Nanobody mutations against Dictyostelium Atg8

The starting design was a 126-residue nanobody with no reliably predicted position on its target, autophagy-related protein 8 (Atg8) from Dictyostelium discoideum. All structures and effects here came from comparing computed models, not from measurement.

Target sequence: MVHVSSFKNDHPLDKRREVAERIRSKYLDRIPVIVEKAPRSDAPDIDKKKYLVPADITVGKFVYEIRKHMTKVSAEKAIYLFVNNTIPPTAALISQIYERYKDEDGFLYITYSGENTFG

Starting design: EVQLVESGGGLVQPGGSLRLSCAASGRSISTYILAWYRQAPGKGRELVAGITRSGGTRYADSVKGRFTISRDNAKNTLYLQMNSLRPEDTAVYYCAARPSVGGIIAEWEVPVPVYWGQGTLVTVSS

Here is the predicted structure of the unmutated complex.
């Protein structure tokens, strides 16, 4: 079952595409990323969903940085990121993930969970 | 603060070539992300080509294969080699520099300014 982003539900495709194109044209070294909690996950909430992510950082570094935007998550709590319902390799660059999994609107959608299974 | 001055624009026939230069002063460009934009009459400013600190490049679809962006950090200069020029390439060309800001930004606006040159006119006409 495919999770539909609340960002996609709130914004029509043509508007999303326009924004992503503007961001990519303006910020050459950044990737526009939408981060949302997986459905039914009890993981902590995240304070922001919209991110400009350096293209040359790894998935692992991104997880480390994104945890800072979560409310009171303990260092021992595992947080898993999902792209297209799959956990991407921690050593992969965000730019590599973007080229493979970017949405038709030009954003990269990432879901997080406290469990290593999507859903 | 970095100051940028473009040069190399001019009148050229279709199929011709030009090389634009953007000389930077005030600060080294080595930590900046650099780009060329252009603005045709009555249109908005559009990205032509960009180059990161590490040398990664990106091009607008309309110029891929014809234009080459490069940087020479030792000379503090950005270049745009334009080959196979077409009338639709007619525009004022601007160089731009943006400081590289580390880390993730939780918003869609980077909180540092973009520095612009004054522009150099390229006219492609018979």
């Amino acid at each position: 079952m495919v999770h539909v982003s609340s960002f996609k539900n709130d914004h029509p495709l043509d508007k999303r595409r326009e924004v992503a194109e503007r961001i990519r044209s303006k910020y050459l070294d950044r990737i526009p990323v939408i981060v949302e909690k997986a459905p039914r996950s009890d993981a902590p909430d995240i304070d922001k969903k919209k991110y400009l992510v350096p293209a040359d950082i790894t998935v692992g570094k991104f997880v480390y940085e994104i945890r800072k935007h979560m409310t009171k998550v303990s260092a021992e709590k595992a947080i898993y990121l999902f792209v297209n319902n799959t956990i991407p390799p921690t050593a992969a660059l965000i730019s590599q993930i973007y080229e493979r999994y970017k949405d038709e609107d030009g954003f990269l959608y990432i879901t997080y969970s406290g469990e290593n299974t999507f859903g | 603060e970095v100051q940028l001055v473009e040069s190399g624009g001019g009148l050229v026939q279709p199929g011709g070539s030009l090389r634009l230069s953007c000389a930077a002063s005030g600060r080294s460009i080595s930590t900046y992300i650099l780009a060329w934009y252009r603005q045709a009459p009555g249109k908005g400013r559009e990205l032509v080509a960009g180059i990161t600190r590490s040398g990664g490049t990106r091009y607008a679809d309309s110029v891929k294969g014809r234009f080459t962006i490069s940087r020479d950090n030792a000379k503090n200069t950005l270049y745009l080699q334009m080959n196979s020029l077409r009338p639709e390439d007619t525009a004022v060309y601007y160089c731009a520099a943006r400081p590289s800001v580390g880390g993730i930004i939780a918003e869609w606006e980077v909180p540092v300014p973009v520095y612009w040159g004054q522009g150099t006119l390229v006219t492609v006409s018979s």

Numbering is sequential along each chain, not by an antibody scheme. Each variant was built on and compared with the parent sequence, the best design up to that point.

R98W+W108L changed two CDR3 residues whose contacts were unknown. Against the parent sequence, predicted binding was worse. The nanobody's placement stayed uncertain, and neither mutation could be blamed individually.

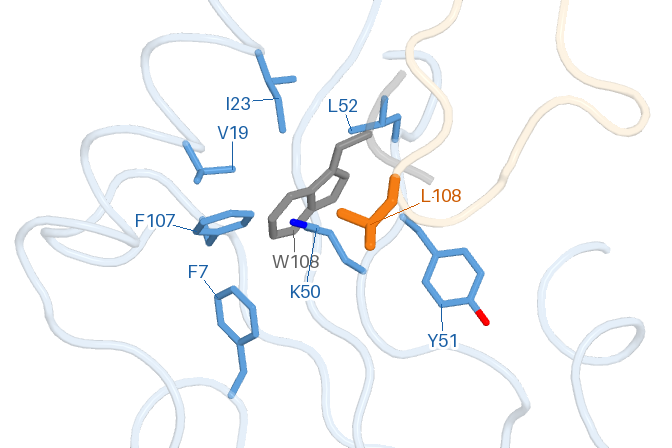
W108L near target Ile23, Leu52 and Phe107, with the old side chain gray, the new one orange and target residues blue. Each close-up shows one of several predicted models, with close polar atoms joined by dashes; only those that persist from model to model count as bonds in the text.

I105L replaced a CDR3 isoleucine, also without known partners, with its isomer. After this mutation, the binder was predicted to hold the target more loosely. No dependable pose emerged to explain why.

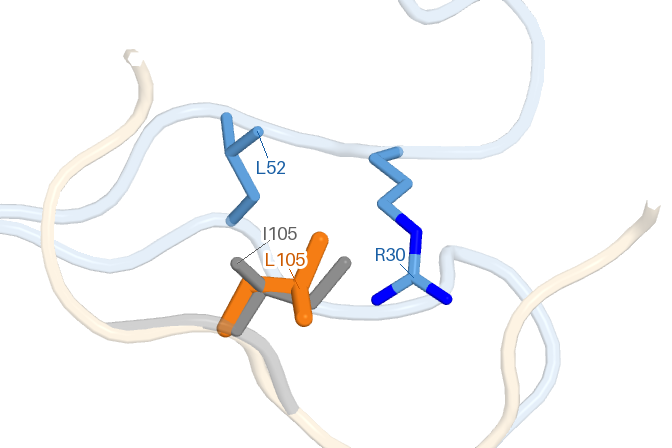
I105L near target Arg30 and Leu52.

I33V+V101L shortened a CDR1 side chain and lengthened one in CDR3, neither with established contacts. Predicted engagement strengthened, and this became the parent sequence. In the now defined pose, Val33 rested on target loop residues Leu28 and Asp29, while Leu101 lay against target Tyr27 and hydrogen-bonded through its backbone to Arg30. A better fit around this loop may have settled the nanobody.

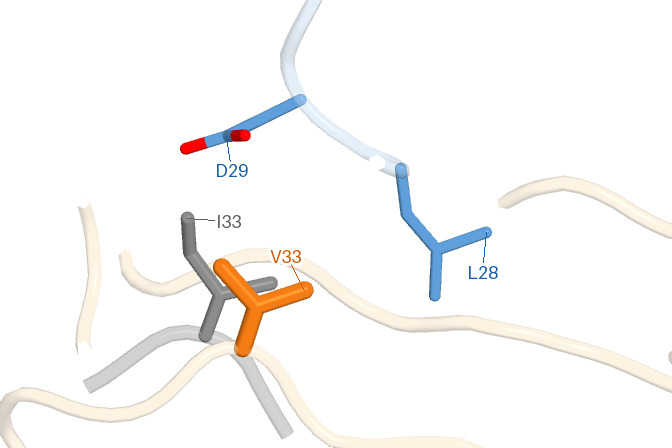
I33V beside target Leu28 and Asp29.

W108A+V110D altered CDR3. Trp108 had nestled among target Phe7, Val19, Ile23, Ile34, Lys50, Tyr51, Leu52 and Phe107, hydrogen-bonding to the Tyr51 backbone, and Val110 had touched target Tyr27. The variant was predicted to bind slightly worse. Its pose became uncertain, plausibly because hydrophobic contact was removed, though the two mutations were not separated.

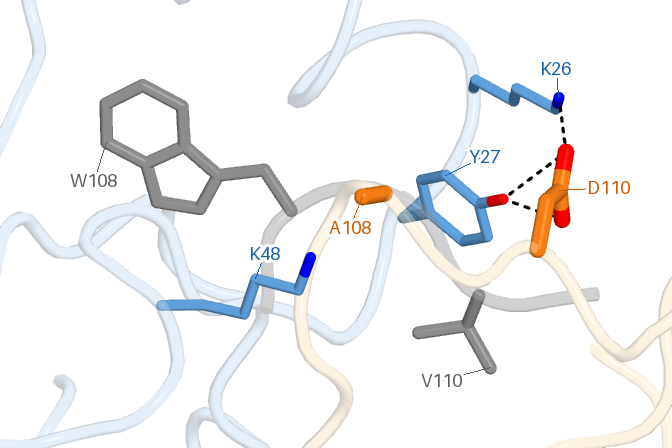
W108A+V110D, with the old binder laid onto the new pose, near target Lys26, Tyr27 and Lys48.

I105L was tried on the current parent sequence, where Ile105 shared a backbone hydrogen bond with target strand residue Leu52. The mutation left predicted affinity about the same and was not kept. Leucine preserved that bond and added packing against target Arg30 and Leu52, perhaps offset by binder Glu107 losing its backbone bond to target Lys50.

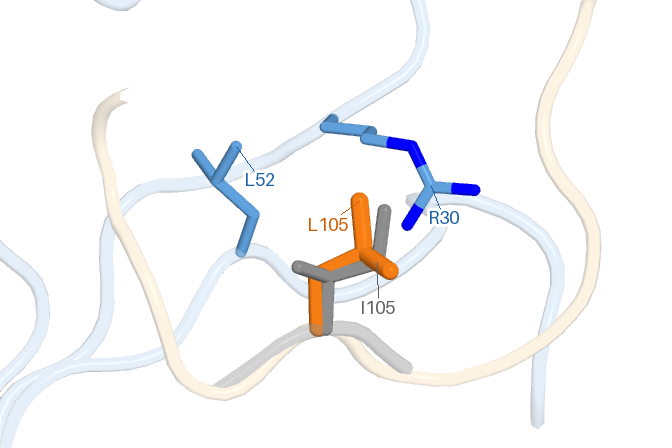
I105L beside target Arg30 and Leu52.

L101V reverted the CDR3 leucine that lay on target Tyr27. Predicted binding was equivalent, and Leu101 stayed. Valine lost the Tyr27 contact but kept the backbone bond to target Arg30. Since this variant differed from the start only by I33V, that mutation probably supplied most of the earlier gain.

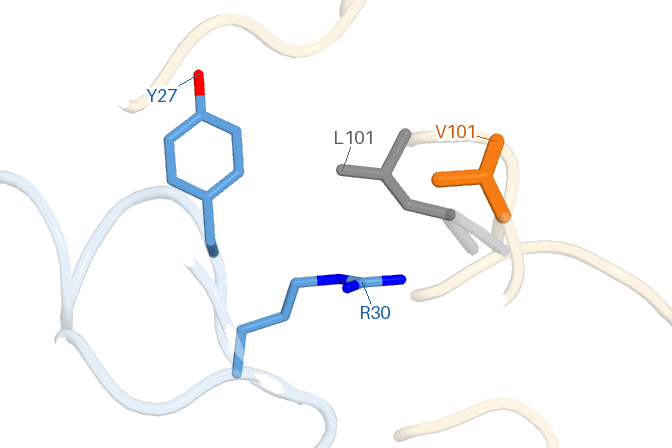
L101V near target Tyr27 and Arg30.

R58E reversed a CDR2 charge. Arg58 had lain against target helix residue Arg24 and hydrogen-bonded to its backbone, despite their like charges. After R58E, predicted binding was weaker, and the binder's placement became unreliable. Arginine's reach and its ability to donate a hydrogen bond apparently outweighed the repulsion.

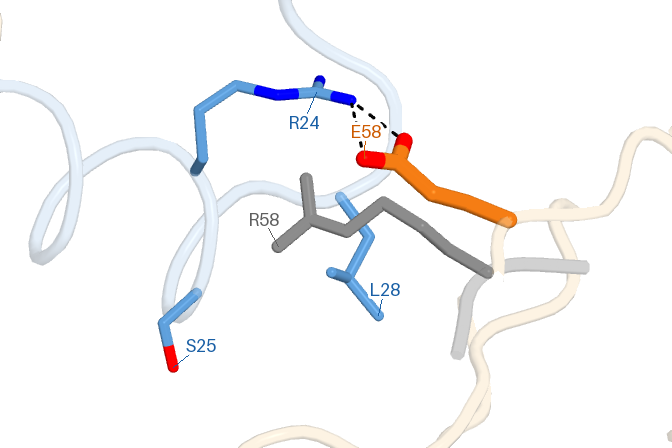
R58E near target Arg24, Ser25 and Leu28.

T31I+R98Q changed CDR1 Thr31, which had no steady contact, and CDR3 Arg98, which touched target Lys26 and Tyr27 and bonded to the Lys26 backbone. Modelled engagement intensified, and both were kept. Ile31 still had no steady partner, whereas Gln98 bonded to the backbones of target Lys26 and Leu28 and leaned on Leu28. A neutral amide, able to donate and accept hydrogen bonds, may suit this backbone beside a lysine, although T31I could also have contributed.

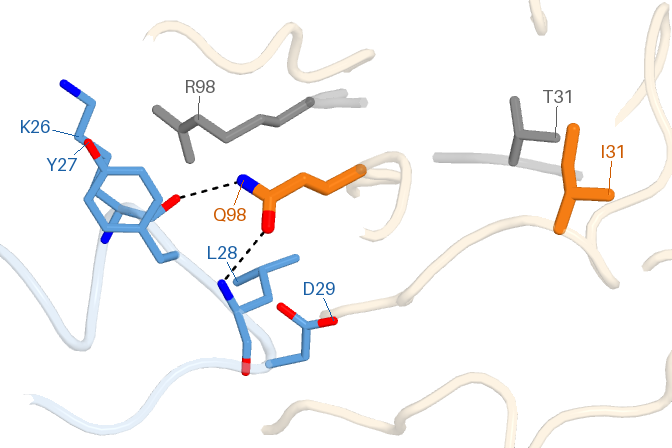
T31I+R98Q with target Lys26, Tyr27, Leu28 and Asp29.

T52I replaced a CDR2 threonine that only grazed target Asp29. This variant was predicted to bind better and was carried forward. Ile52 reached target Asp29 and Asp56, binder Ser54 settled against Asp56, and Glu107 regained its bond to target Lys50, lost in the previous step. The larger side chain probably filled space between the two target loops.

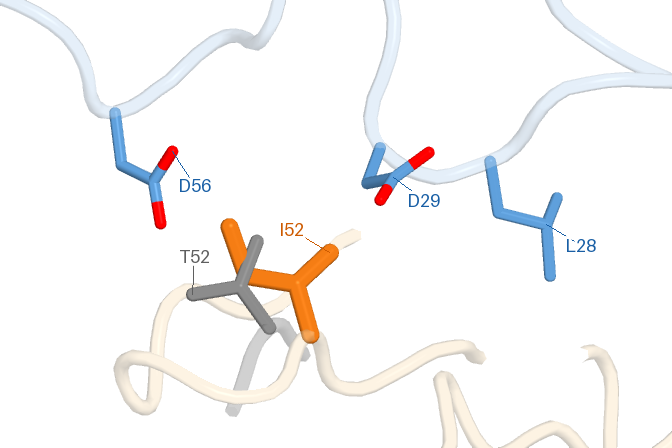
T52I near target Leu28, Asp29 and Asp56.

A106H enlarged a CDR3 alanine seated against target Lys48 and Tyr51. The mutation compromised predicted affinity. His106 kept those contacts and hydrogen-bonded to target His69, but binder Glu107 and Trp108 lost their bonds to the backbones of target Lys50 and Tyr51. The ring may have nudged CDR3 away from that strand.

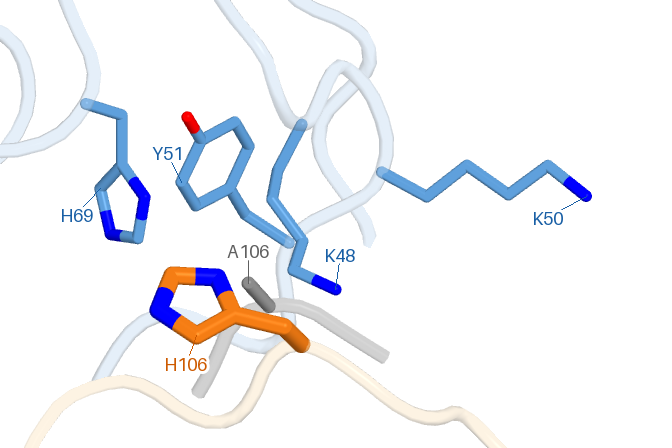
A106H among target Lys48, Lys50, Tyr51 and His69.

W108Y replaced the CDR3 tryptophan occupying the target's hydrophobic pocket. Relative to the parent sequence, computed binding was worse. Tyrosine hydrogen-bonded to target Arg22 and Lys50 but no longer reached Phe7, Ile34, Tyr51 or Phe107. The new polar contacts apparently could not replace the larger ring's packing and its bond to the target backbone.

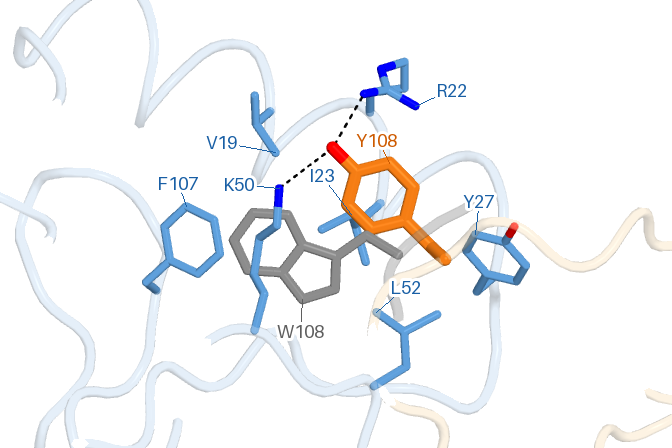
W108Y among target Val19, Arg22, Ile23, Lys50 and Phe107.

V33L+A106Y enlarged CDR1 Val33, on target Leu28 and Asp29, and CDR3 Ala106, on target Lys48 and Tyr51. Afterwards, the binder was expected to hold less tightly. Leu33 kept the same partners, while Tyr106 traded Lys48 for a hydrogen bond to target His69. Binder Ser54 and Ser100 lost their bonds to target Asp56 and Asp29. Crowding at either position would fit the earlier variants.

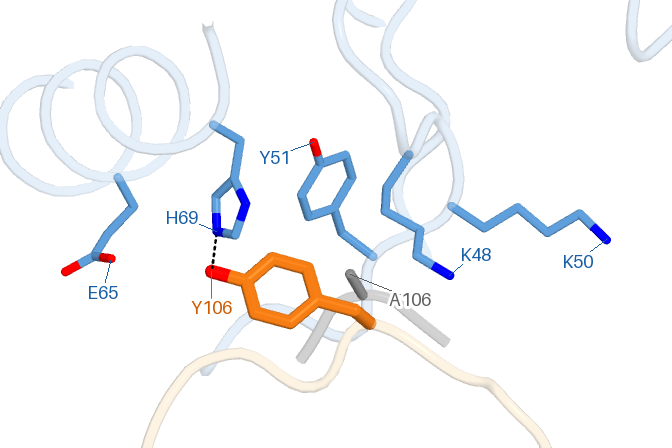
A106Y near target Lys48, Tyr51, Glu65 and His69.

P99E replaced a CDR3 proline with no lasting target contact. Predicted engagement increased, and the mutation was retained. Glu99 made no steady contact either, and binder Val110 lost its packing against target Tyr27, so the contacts did not explain the gain.

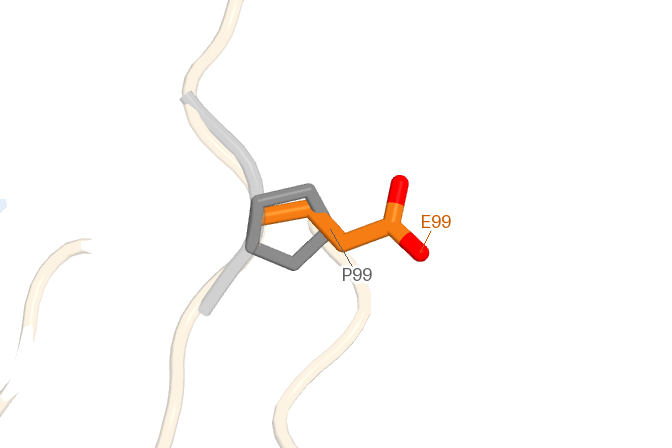
P99E, with no target residue close enough to be drawn.

I52Y+S54N changed CDR2, where Ile52 touched target Asp29 and Asp56, and Ser54 hydrogen-bonded to Asp56. The variant was predicted to bind about as well and was not adopted. Tyr52 met target Asp29 and Ala55, while Asn54 touched Asp56 without the bond. Extra packing around target Leu28 may have balanced the loss of several polar contacts.

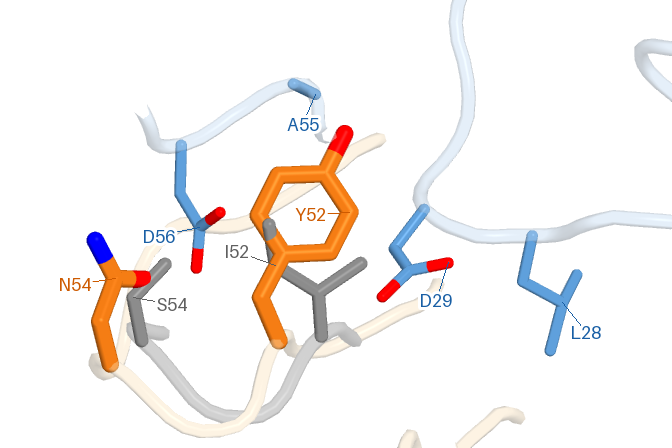
I52Y+S54N near target Leu28, Asp29, Ala55 and Asp56.

V112L lengthened a CDR3 valine resting on target Tyr27. The mutation boosted predicted affinity and was kept. Leu112 covered both Lys26 and Tyr27 of the target, and binder Gln98 and Val110 regained packing against Leu28 and Tyr27, respectively. Broader coverage of this patch probably outweighed losses elsewhere, including Ile52's contact with target Asp56.

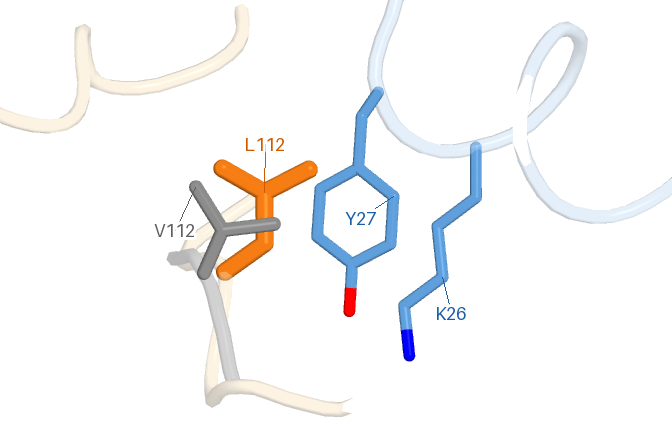
V112L beside target Lys26 and Tyr27.

The best design carried T31I+I33V+T52I+R98Q+P99E+V101L+V112L. It was predicted to bind far better than the start, with moderate confidence in the modelled interface.

Final design: EVQLVESGGGLVQPGGSLRLSCAASGRSISIYVLAWYRQAPGKGRELVAGIIRSGGTRYADSVKGRFTISRDNAKNTLYLQMNSLRPEDTAVYYCAAQESLGGIIAEWEVPLPVYWGQGTLVTVSS

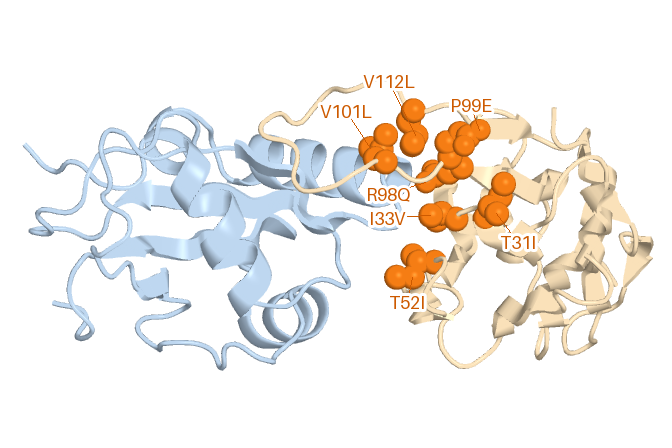
The final complex, with the target pale blue, the binder pale orange and side chains that differ from the start as orange spheres.

The predictions favored a binder whose CDR3 paired with the target strand through the backbones of Ile105 and Glu107. Trp108 filled the hydrophobic pocket, and Ile104 lay among target Tyr51, Val53, Ile57, Phe62 and Glu65. Along the target stretch from Arg24 to Arg30, the predictions favored a compact valine at binder position 33, larger aliphatic side chains at 52 and 112, and hydrogen bonds to the target backbone from Arg58 and Gln98, the latter tested only alongside Ile31. Glutamate was preferred to proline at 99 for unclear reasons, while 101 accepted valine or leucine. The predictions argued against shrinking Trp108, reversing the charge at 58, or placing a bulky ring at 106, even one that gained a hydrogen bond.